Mutating a minibinder against bile acid 7-alpha dehydratase

Target, a bacterial bile acid 7-alpha dehydratase: MDAIERLLAIEEIKTLKARYFRCMDLKDWAGLRAVFTDDLHADFREGTDPPNPQALIAGADAYIAMLAPILANITTVHHGHMPEIAFTSPKLATGIWAMEDKLWVGPGATVPYTFLHGYGHYHETYRHEADGWRIASVRLTRLRIDIS

Starting binder, 71 residues: QKLSREELIIRIKNNFDLAEQWWKQYIAAKKKAKDEGESEEKIRRIRDQYMGFIDYGLNNIIILLKMLAKQ

In silico complex, binder last:
Amino acid sequence: MDAIERLLAIEEIKTLKARYFRCMDLKDWAGLRAVFTDDLHADFREGTDPPNPQALIAGADAYIAMLAPILANITTVHHGHMPEIAFTSPKLATGIWAMEDKLWVGPGATVPYTFLHGYGHYHETYRHEADGWRIASVRLTRLRIDIS
Amino acid sequence: QKLSREELIIRIKNNFDLAEQWWKQYIAAKKKAKDEGESEEKIRRIRDQYMGFIDYGLNNIIILLKMLAKQ
Repeated sequence: MDAIERLLAIEEIKTLKARYFRCMDLKDWAGLRAVFTDDLHADFREGTDPPNPQALIAGADAYIAMLAPILANITTVHHGHMPEIAFTSPKLATGIWAMEDKLWVGPGATVPYTFLHGYGHYHETYRHEADGWRIASVRLTRLRIDIS
Repeated sequence: QKLSREELIIRIKNNFDLAEQWWKQYIAAKKKAKDEGESEEKIRRIRDQYMGFIDYGLNNIIILLKMLAKQ
């Protein structure tokens, strides 16, 4: 993989993750679905306190089926920072993103809190498919969660 | 901000509704997988995944009931 190919792929992956954040926070589930491979592996067991051992999800459709109804009455802001992106091949990459999120919980939600502010890292893999890079796996780890 | 008694009751109800929704999705996904001749291992993974979603909802109900009992 030459240096120009590598730099362009890095920028494409950054744009992909930016779409992830924007689509998630705007509840654009069709747009969010499009950033994932079909066979996505999603690990959000550390996303809550206490951890949810059942938030290990196979498949992008299943992930959205779980996520969308939970977030319906929650205003979310997800930010990622300064990624460490590396290539294992021209079509396979990894990324680590520092991140924080804020969830403002509205009436009629399903969660037992009113606000969550979390700090941690996304640990991701990316696969280049026929028409561009996609998120193939995502794992959220936490350094801290403030719930009220 | 403490959740009011009324809001706790609403959230408990909404968790039951969501669990029922995930149960229905599981039944449909299992039928589709069987009709398409998917492996028993794939069908087991579908079951485990949706039961996981339902278990998450049950845990929220338990927490919300404990909060209601303290009021």

The site had two parts: a largely nonpolar patch around target Ile57, Ala65, Met66 and Pro69, and the target's Gly106 to Pro112 loop, which offered backbone groups for hydrogen bonding. The binder's first helix engaged the loop through Glu7, Arg11, Asn14 and Asn15, and the patch through Leu18 and Trp22. Its second helix set Gln49, Phe53 and Tyr56 on the patch, and Ile63 and Leu64 against target Pro112.

All structures and outcomes here were computed, and none was tested experimentally. Residues belong to the binder unless marked as the target's.

1. With serine in place of Gln1, aspartate in place of Phe53 and histidine in place of Leu64, the binder was expected to bind much less tightly than the starting design. Phe53 had covered target Ile57, Ala62 and Met66, whereas aspartate reached only the methionine. Trading a ring for a charge on this greasy surface probably outweighed the new hydrogen bond from His64 to the backbone of target Val111.

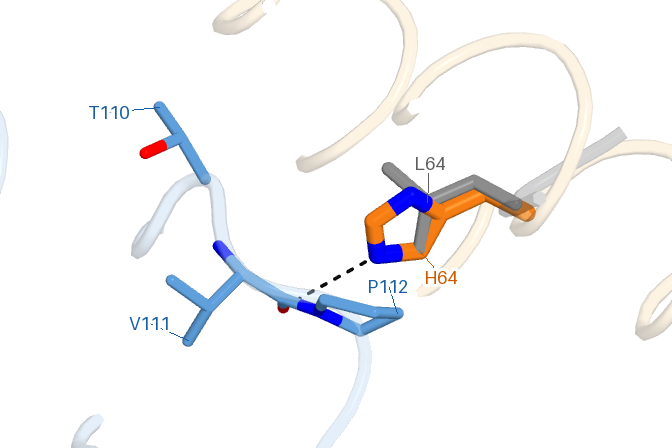
Histidine (orange) in place of Leu64 (gray), with target Thr110, Val111 and Pro112 in blue. Throughout, dashed lines are the polar contacts of just the one model drawn; the discussion ignores those that don't recur across predictions.

2. When tyrosine in place of Arg11, serine in place of Asn15 and histidine in place of Gly52 were modeled, the complex was greatly destabilized. Arg11 had hydrogen-bonded to the backbone of target Gly106, Val111 and Tyr113, and Asn15 to that of target Thr110. Their replacements merely leaned on the loop, and the binder shifted. New bonds from His52 to target Gln54 and Leu56 apparently could not compensate.

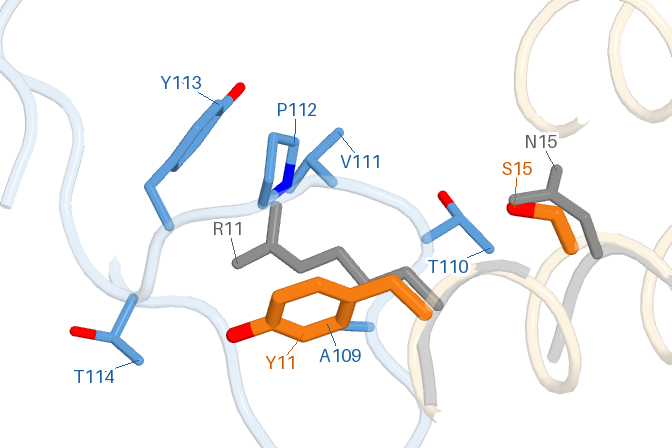
Tyrosine in place of Arg11 and serine in place of Asn15 by target Ala109 to Thr114, with the old binder laid onto the new pose.

3. According to the structural model, glycine in place of Gln1, serine in place of Asn14 and tyrosine in place of Trp22 increased binding. The Gly1 backbone gained a hydrogen bond to target Thr114, and Ser14 preserved the one to target Gly108. Tyr22 covered less of the patch than tryptophan and bonded to the backbone of target Met66 instead of Ala65. No single mutation could be credited, and all three were carried forward.

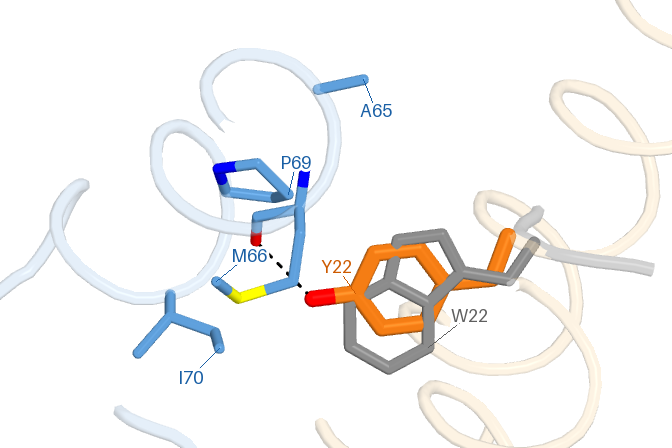
Tyrosine in place of Trp22, with target Ala65, Met66, Pro69 and Ile70.

4. The mutant with isoleucine in place of Arg11, tyrosine in place of Gln25 and glycine in place of Tyr50 was predicted to bind far worse than the best design so far. Ile11 touched target Thr110 but could not replace arginine's hydrogen bonds, and Tyr25 lost glutamine's bond to target Ala65. Glycine may also have weakened the second helix.

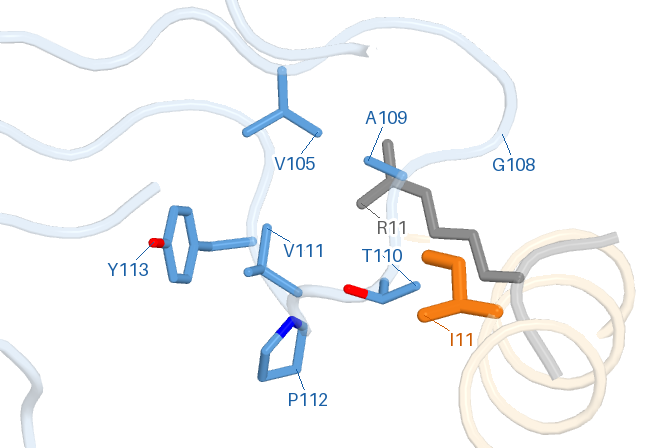
Isoleucine in place of Arg11, beside target Gly108 to Tyr113.

5. Glutamine in place of Leu3, glutamate in place of Ser14 and isoleucine in place of Gln49 gave a large loss in predicted affinity. Leu3 had rested on target Thr114, while Ser14 and Gln49 had bonded to the backbone of target Gly108 and Ala58, respectively. The mutant could not be placed reliably, so there were no new contacts to explain the loss.

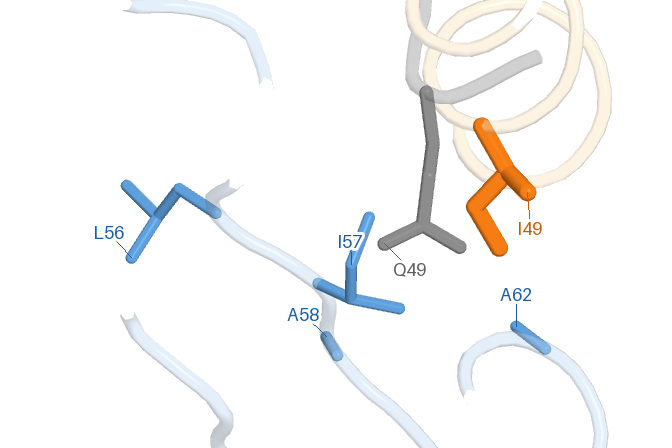
Isoleucine in place of Gln49, near target Ile57, Ala58 and Ala62.

6. Asparagine in place of Gln21, leucine in place of Tyr22 and phenylalanine in place of Leu64 left the predicted advantage with the best design so far. Asn21 only grazed target Pro69, and Leu22, lacking a hydroxyl, lost the bond to target Met66. Phe64 spread across target Thr110 to Pro112, but seemingly did not make up for the shorter side chains.

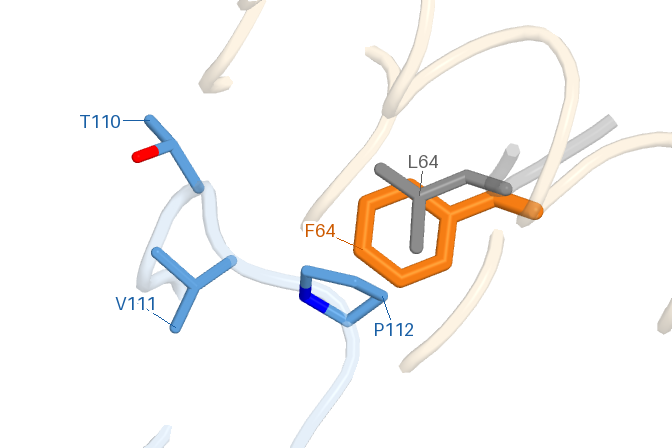
Phenylalanine in place of Leu64, with target Thr110, Val111 and Pro112.

7. With tryptophan in place of Tyr50, leucine in place of Phe53 and aspartate in place of Leu64, the binder was expected to bind less tightly. Trp50 settled against target Ala62 and Ala65, and Leu53 still reached target Ile57 and Met66. The likelier trouble was at the loop, where charged Asp64 gave up the nonpolar contact with target Pro112 and Glu7 lost hold of target Pro107 and Gly108.

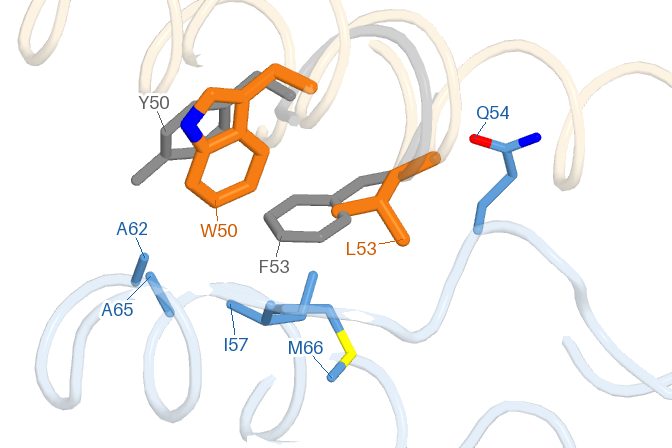
Leucine in place of Phe53 and tryptophan in place of Tyr50, near target Ile57, Ala62, Ala65 and Met66.

8. When threonine in place of Gln21, methionine in place of Gln25 and glutamate in place of Leu65 were modeled, the complex was essentially unaffected. Thr21 let go of target Pro69, Met25 lay against target Ala65 without glutamine's hydrogen bond, and binder position 65 stayed out of contact. New contacts from Gln49 and Tyr50 to target Met66 may have offset the losses. The mutations were not kept.

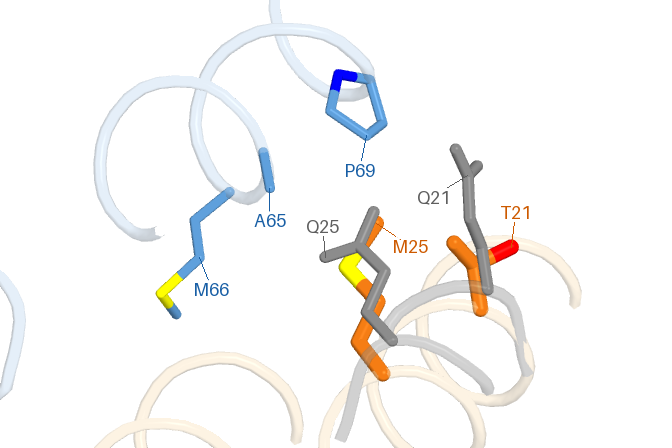
Methionine in place of Gln25 and threonine in place of Gln21, with target Ala65, Met66 and Pro69.

9. According to the model, phenylalanine in place of Leu3, histidine in place of Asn15 and threonine in place of Tyr22 sharply decreased binding. Asn15 and Tyr22 had bonded to target Thr110 and Met66, so both parts of the site may have been disturbed at once. No trustworthy arrangement of the complex emerged to confirm this.

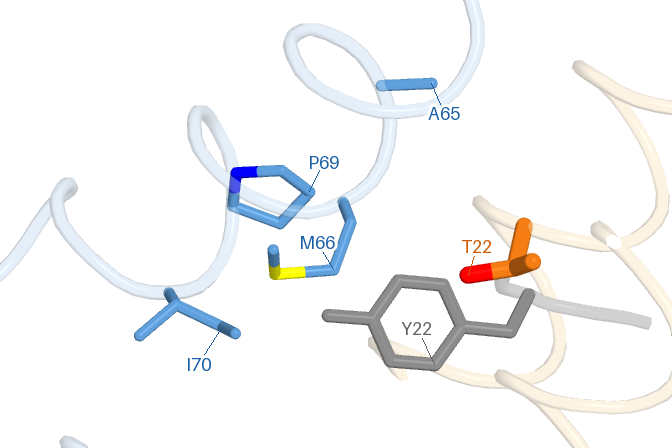
Threonine in place of Tyr22, near target Ala65, Met66 and Pro69.

10. In the prediction, the mutant with arginine in place of Tyr22, lysine in place of Gln49 and asparagine in place of Tyr56 bound far worse than the best design so far. Arg22 and Asn56 found hydrogen bonds to target Ala65 and Asn52. However, Arg22 no longer covered target Met66, and Lys49 left target Ile57 and Ala58 for Ala62. Flexible, charged side chains probably suited this nonpolar patch poorly.

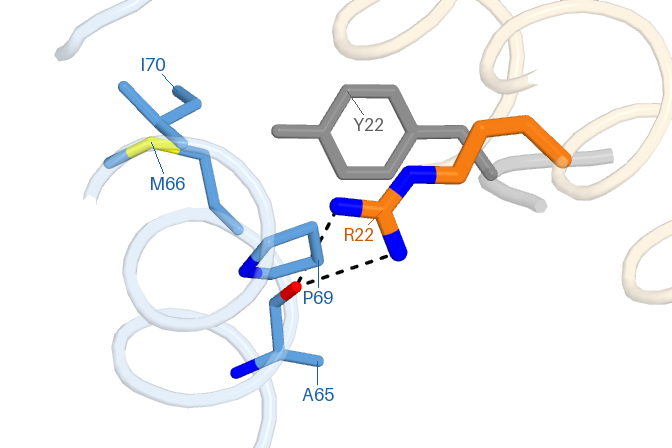
Arginine in place of Tyr22, near target Ala65, Met66 and Pro69.

11. Glutamine in place of Asn15, glutamate in place of Gln21 and asparagine in place of Gly52 produced a loss in computed affinity. Gln15 retained the bond to target Thr110, and Asn52 added one to target Gln54. Glu21 drew back from target Pro69 and Arg11 from target Gly108, but these modest changes did not clearly explain the result.

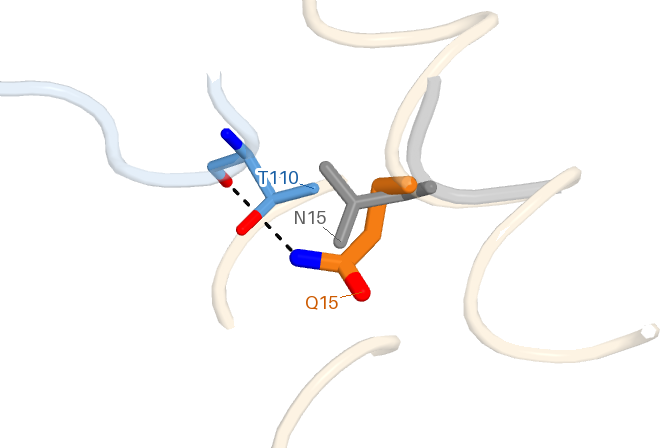
Glutamine in place of Asn15, beside target Thr110.

12. For tyrosine in place of Leu18 and valine in place of both Ile63 and Leu64, the prediction strongly favored the best design so far. Tyr18 kept leucine's contacts and added a bond to the backbone of target Pro69. Val63 still met target Pro112, but Val64 hardly reached it. Thinner coverage of that proline may have mattered, as may valine's low preference for helices.

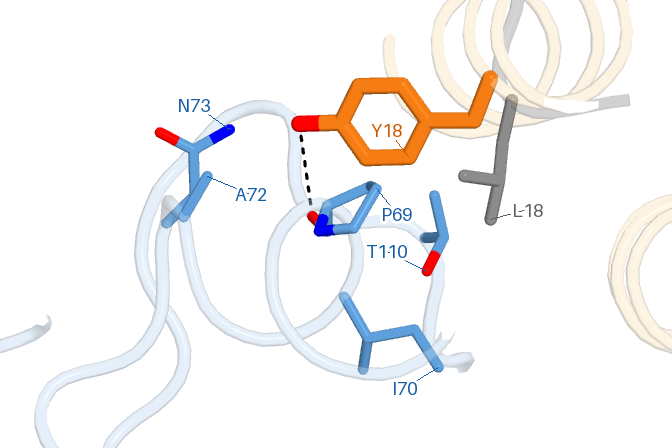
Tyrosine in place of Leu18, with target Pro69, Ile70 and Thr110.

13. With phenylalanine in place of Glu7, arginine in place of Ser14 and asparagine in place of Gln49, the binder was expected to bind much less tightly. Arg14 and Asn49 preserved their predecessors' contacts. Phe7 stayed on target Pro107 but lost the bond to target Gly108, from which Arg11 also withdrew. That suggested a poorer fit at the loop, though it hardly accounted for so large a drop.

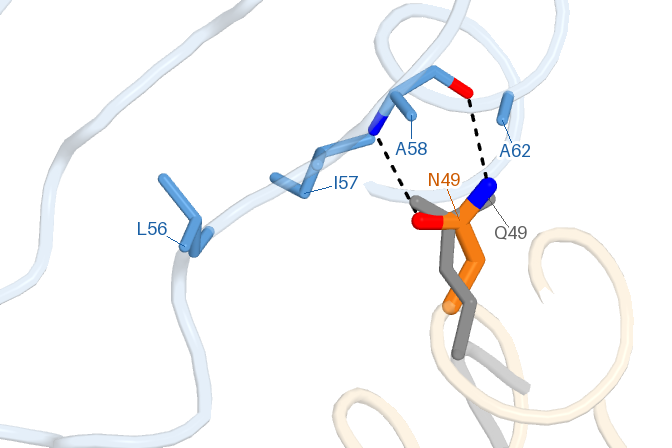
Asparagine in place of Gln49, near target Ile57, Ala58 and Ala62.

14. Modeling serine in place of Ile10, tyrosine in place of Asn15 and tryptophan in place of Phe53 greatly destabilized the complex. Position 10 remained marginal, while Tyr15 and Trp53 added bonds to the backbone of target Val111 and Gln54. Meanwhile, Gln49 came off target Ile57 and Asn60 lost its bond to target Thr110, so the bigger rings may have displaced their neighbors.

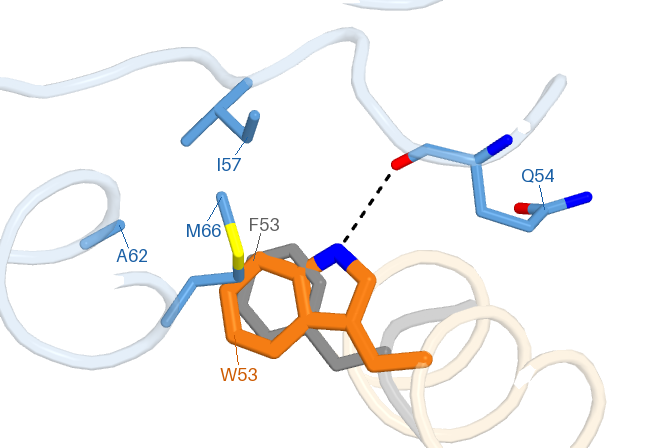
Tryptophan in place of Phe53, with target Gln54, Ile57, Ala62 and Met66.

15. According to the structural model, valine in place of Ile10, tyrosine in place of Phe16 and methionine in place of Gln25 left binding about the same. Positions 10 and 16 had little or no contact before or after, which probably explained their tolerance. Met25 again touched target Ala65 without a hydrogen bond. This mutant was not carried forward.

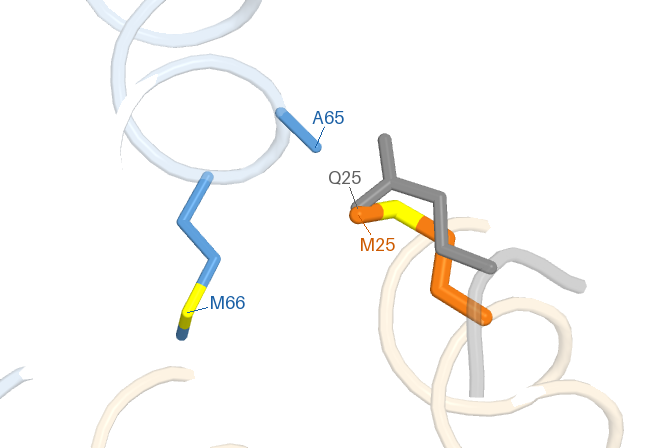
Methionine in place of Gln25, beside target Ala65 and Met66.

16. The mutant with glutamine in place of Glu7, valine in place of Leu18 and aspartate in place of Gln49 was predicted to bind worse than the best design so far. Val18 still bridged target Pro69 and Thr110. The cost more likely came from Gln7 releasing target Pro107 and Gly108, and from Asp49, short and lacking a side-chain hydrogen-bond donor, losing its grip on target Ile57 and Ala58.

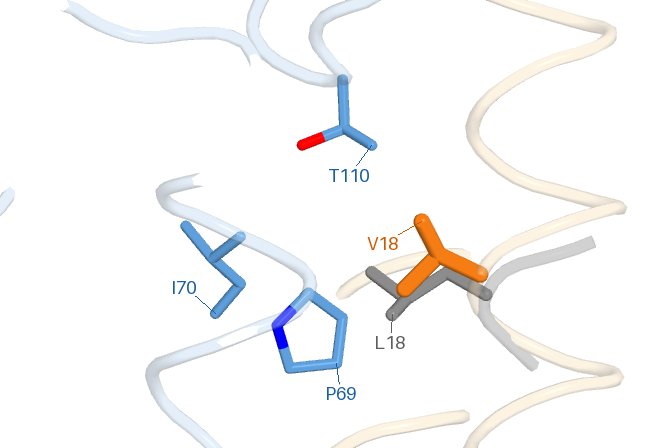
Valine in place of Leu18, with target Pro69, Ile70 and Thr110.

17. Isoleucine in place of Leu3, methionine in place of Gln25 and leucine in place of Ala29 brought a gain in predicted affinity. Where leucine had met only target Thr114, Ile3 lay along target Pro112, Tyr113 and Thr114. Met25 rested on target Ala65, Leu29 made no lasting contact, and Arg11 lost its bond to target Gly106. The broader fit of Ile3 was a plausible cause, but it was never tested alone. All three mutations were kept.

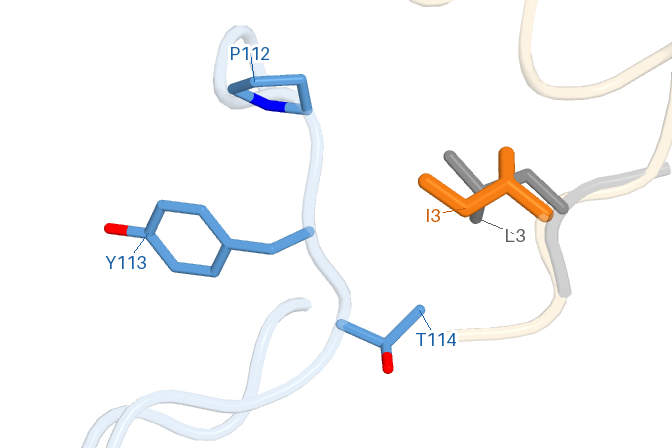
Isoleucine in place of Leu3, with target Pro112, Tyr113 and Thr114.

The best design overall was mutant 17, which carried Gly1, Ser14 and Tyr22 from mutant 3 along with Ile3, Met25 and Leu29: GKISREELIIRIKSNFDLAEQYWKMYIALKKKAKDEGESEEKIRRIRDQYMGFIDYGLNNIIILLKMLAKQ

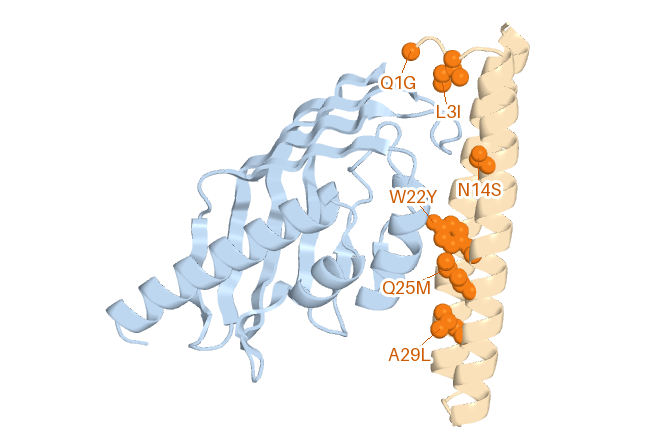
The final complex, with the target pale blue, the binder pale orange and side chains that differ from the start as orange spheres.

At the target's loop, the predictions favored polar side chains that hydrogen-bond to backbone: Glu7 and a small residue such as Ser14 for target Gly108, Arg11 for target Val111 and Tyr113, and Asn15 and Asn60 for target Thr110. Beside these, they favored aliphatic side chains, Ile3, Ile63 and Leu64, around target Pro112.

On the patch, they favored Leu18 against target Pro69, Tyr22 offering both a ring and a hydroxyl to target Met66, Phe53 over target Ile57 and Met66, and the neutral amide of Gln49 reaching the backbone of target Ala58. Binder position 25 accepted either glutamine or methionine.

Because mutations came in groups, the things to avoid remained inferences: replacing Arg11 or Glu7, putting charge at binder positions 22, 49, 53 or 64, and enlarging Ser14 or Asn15. Extra hydrogen bonds were no guarantee of better predicted binding, especially when established contacts were lost along the way.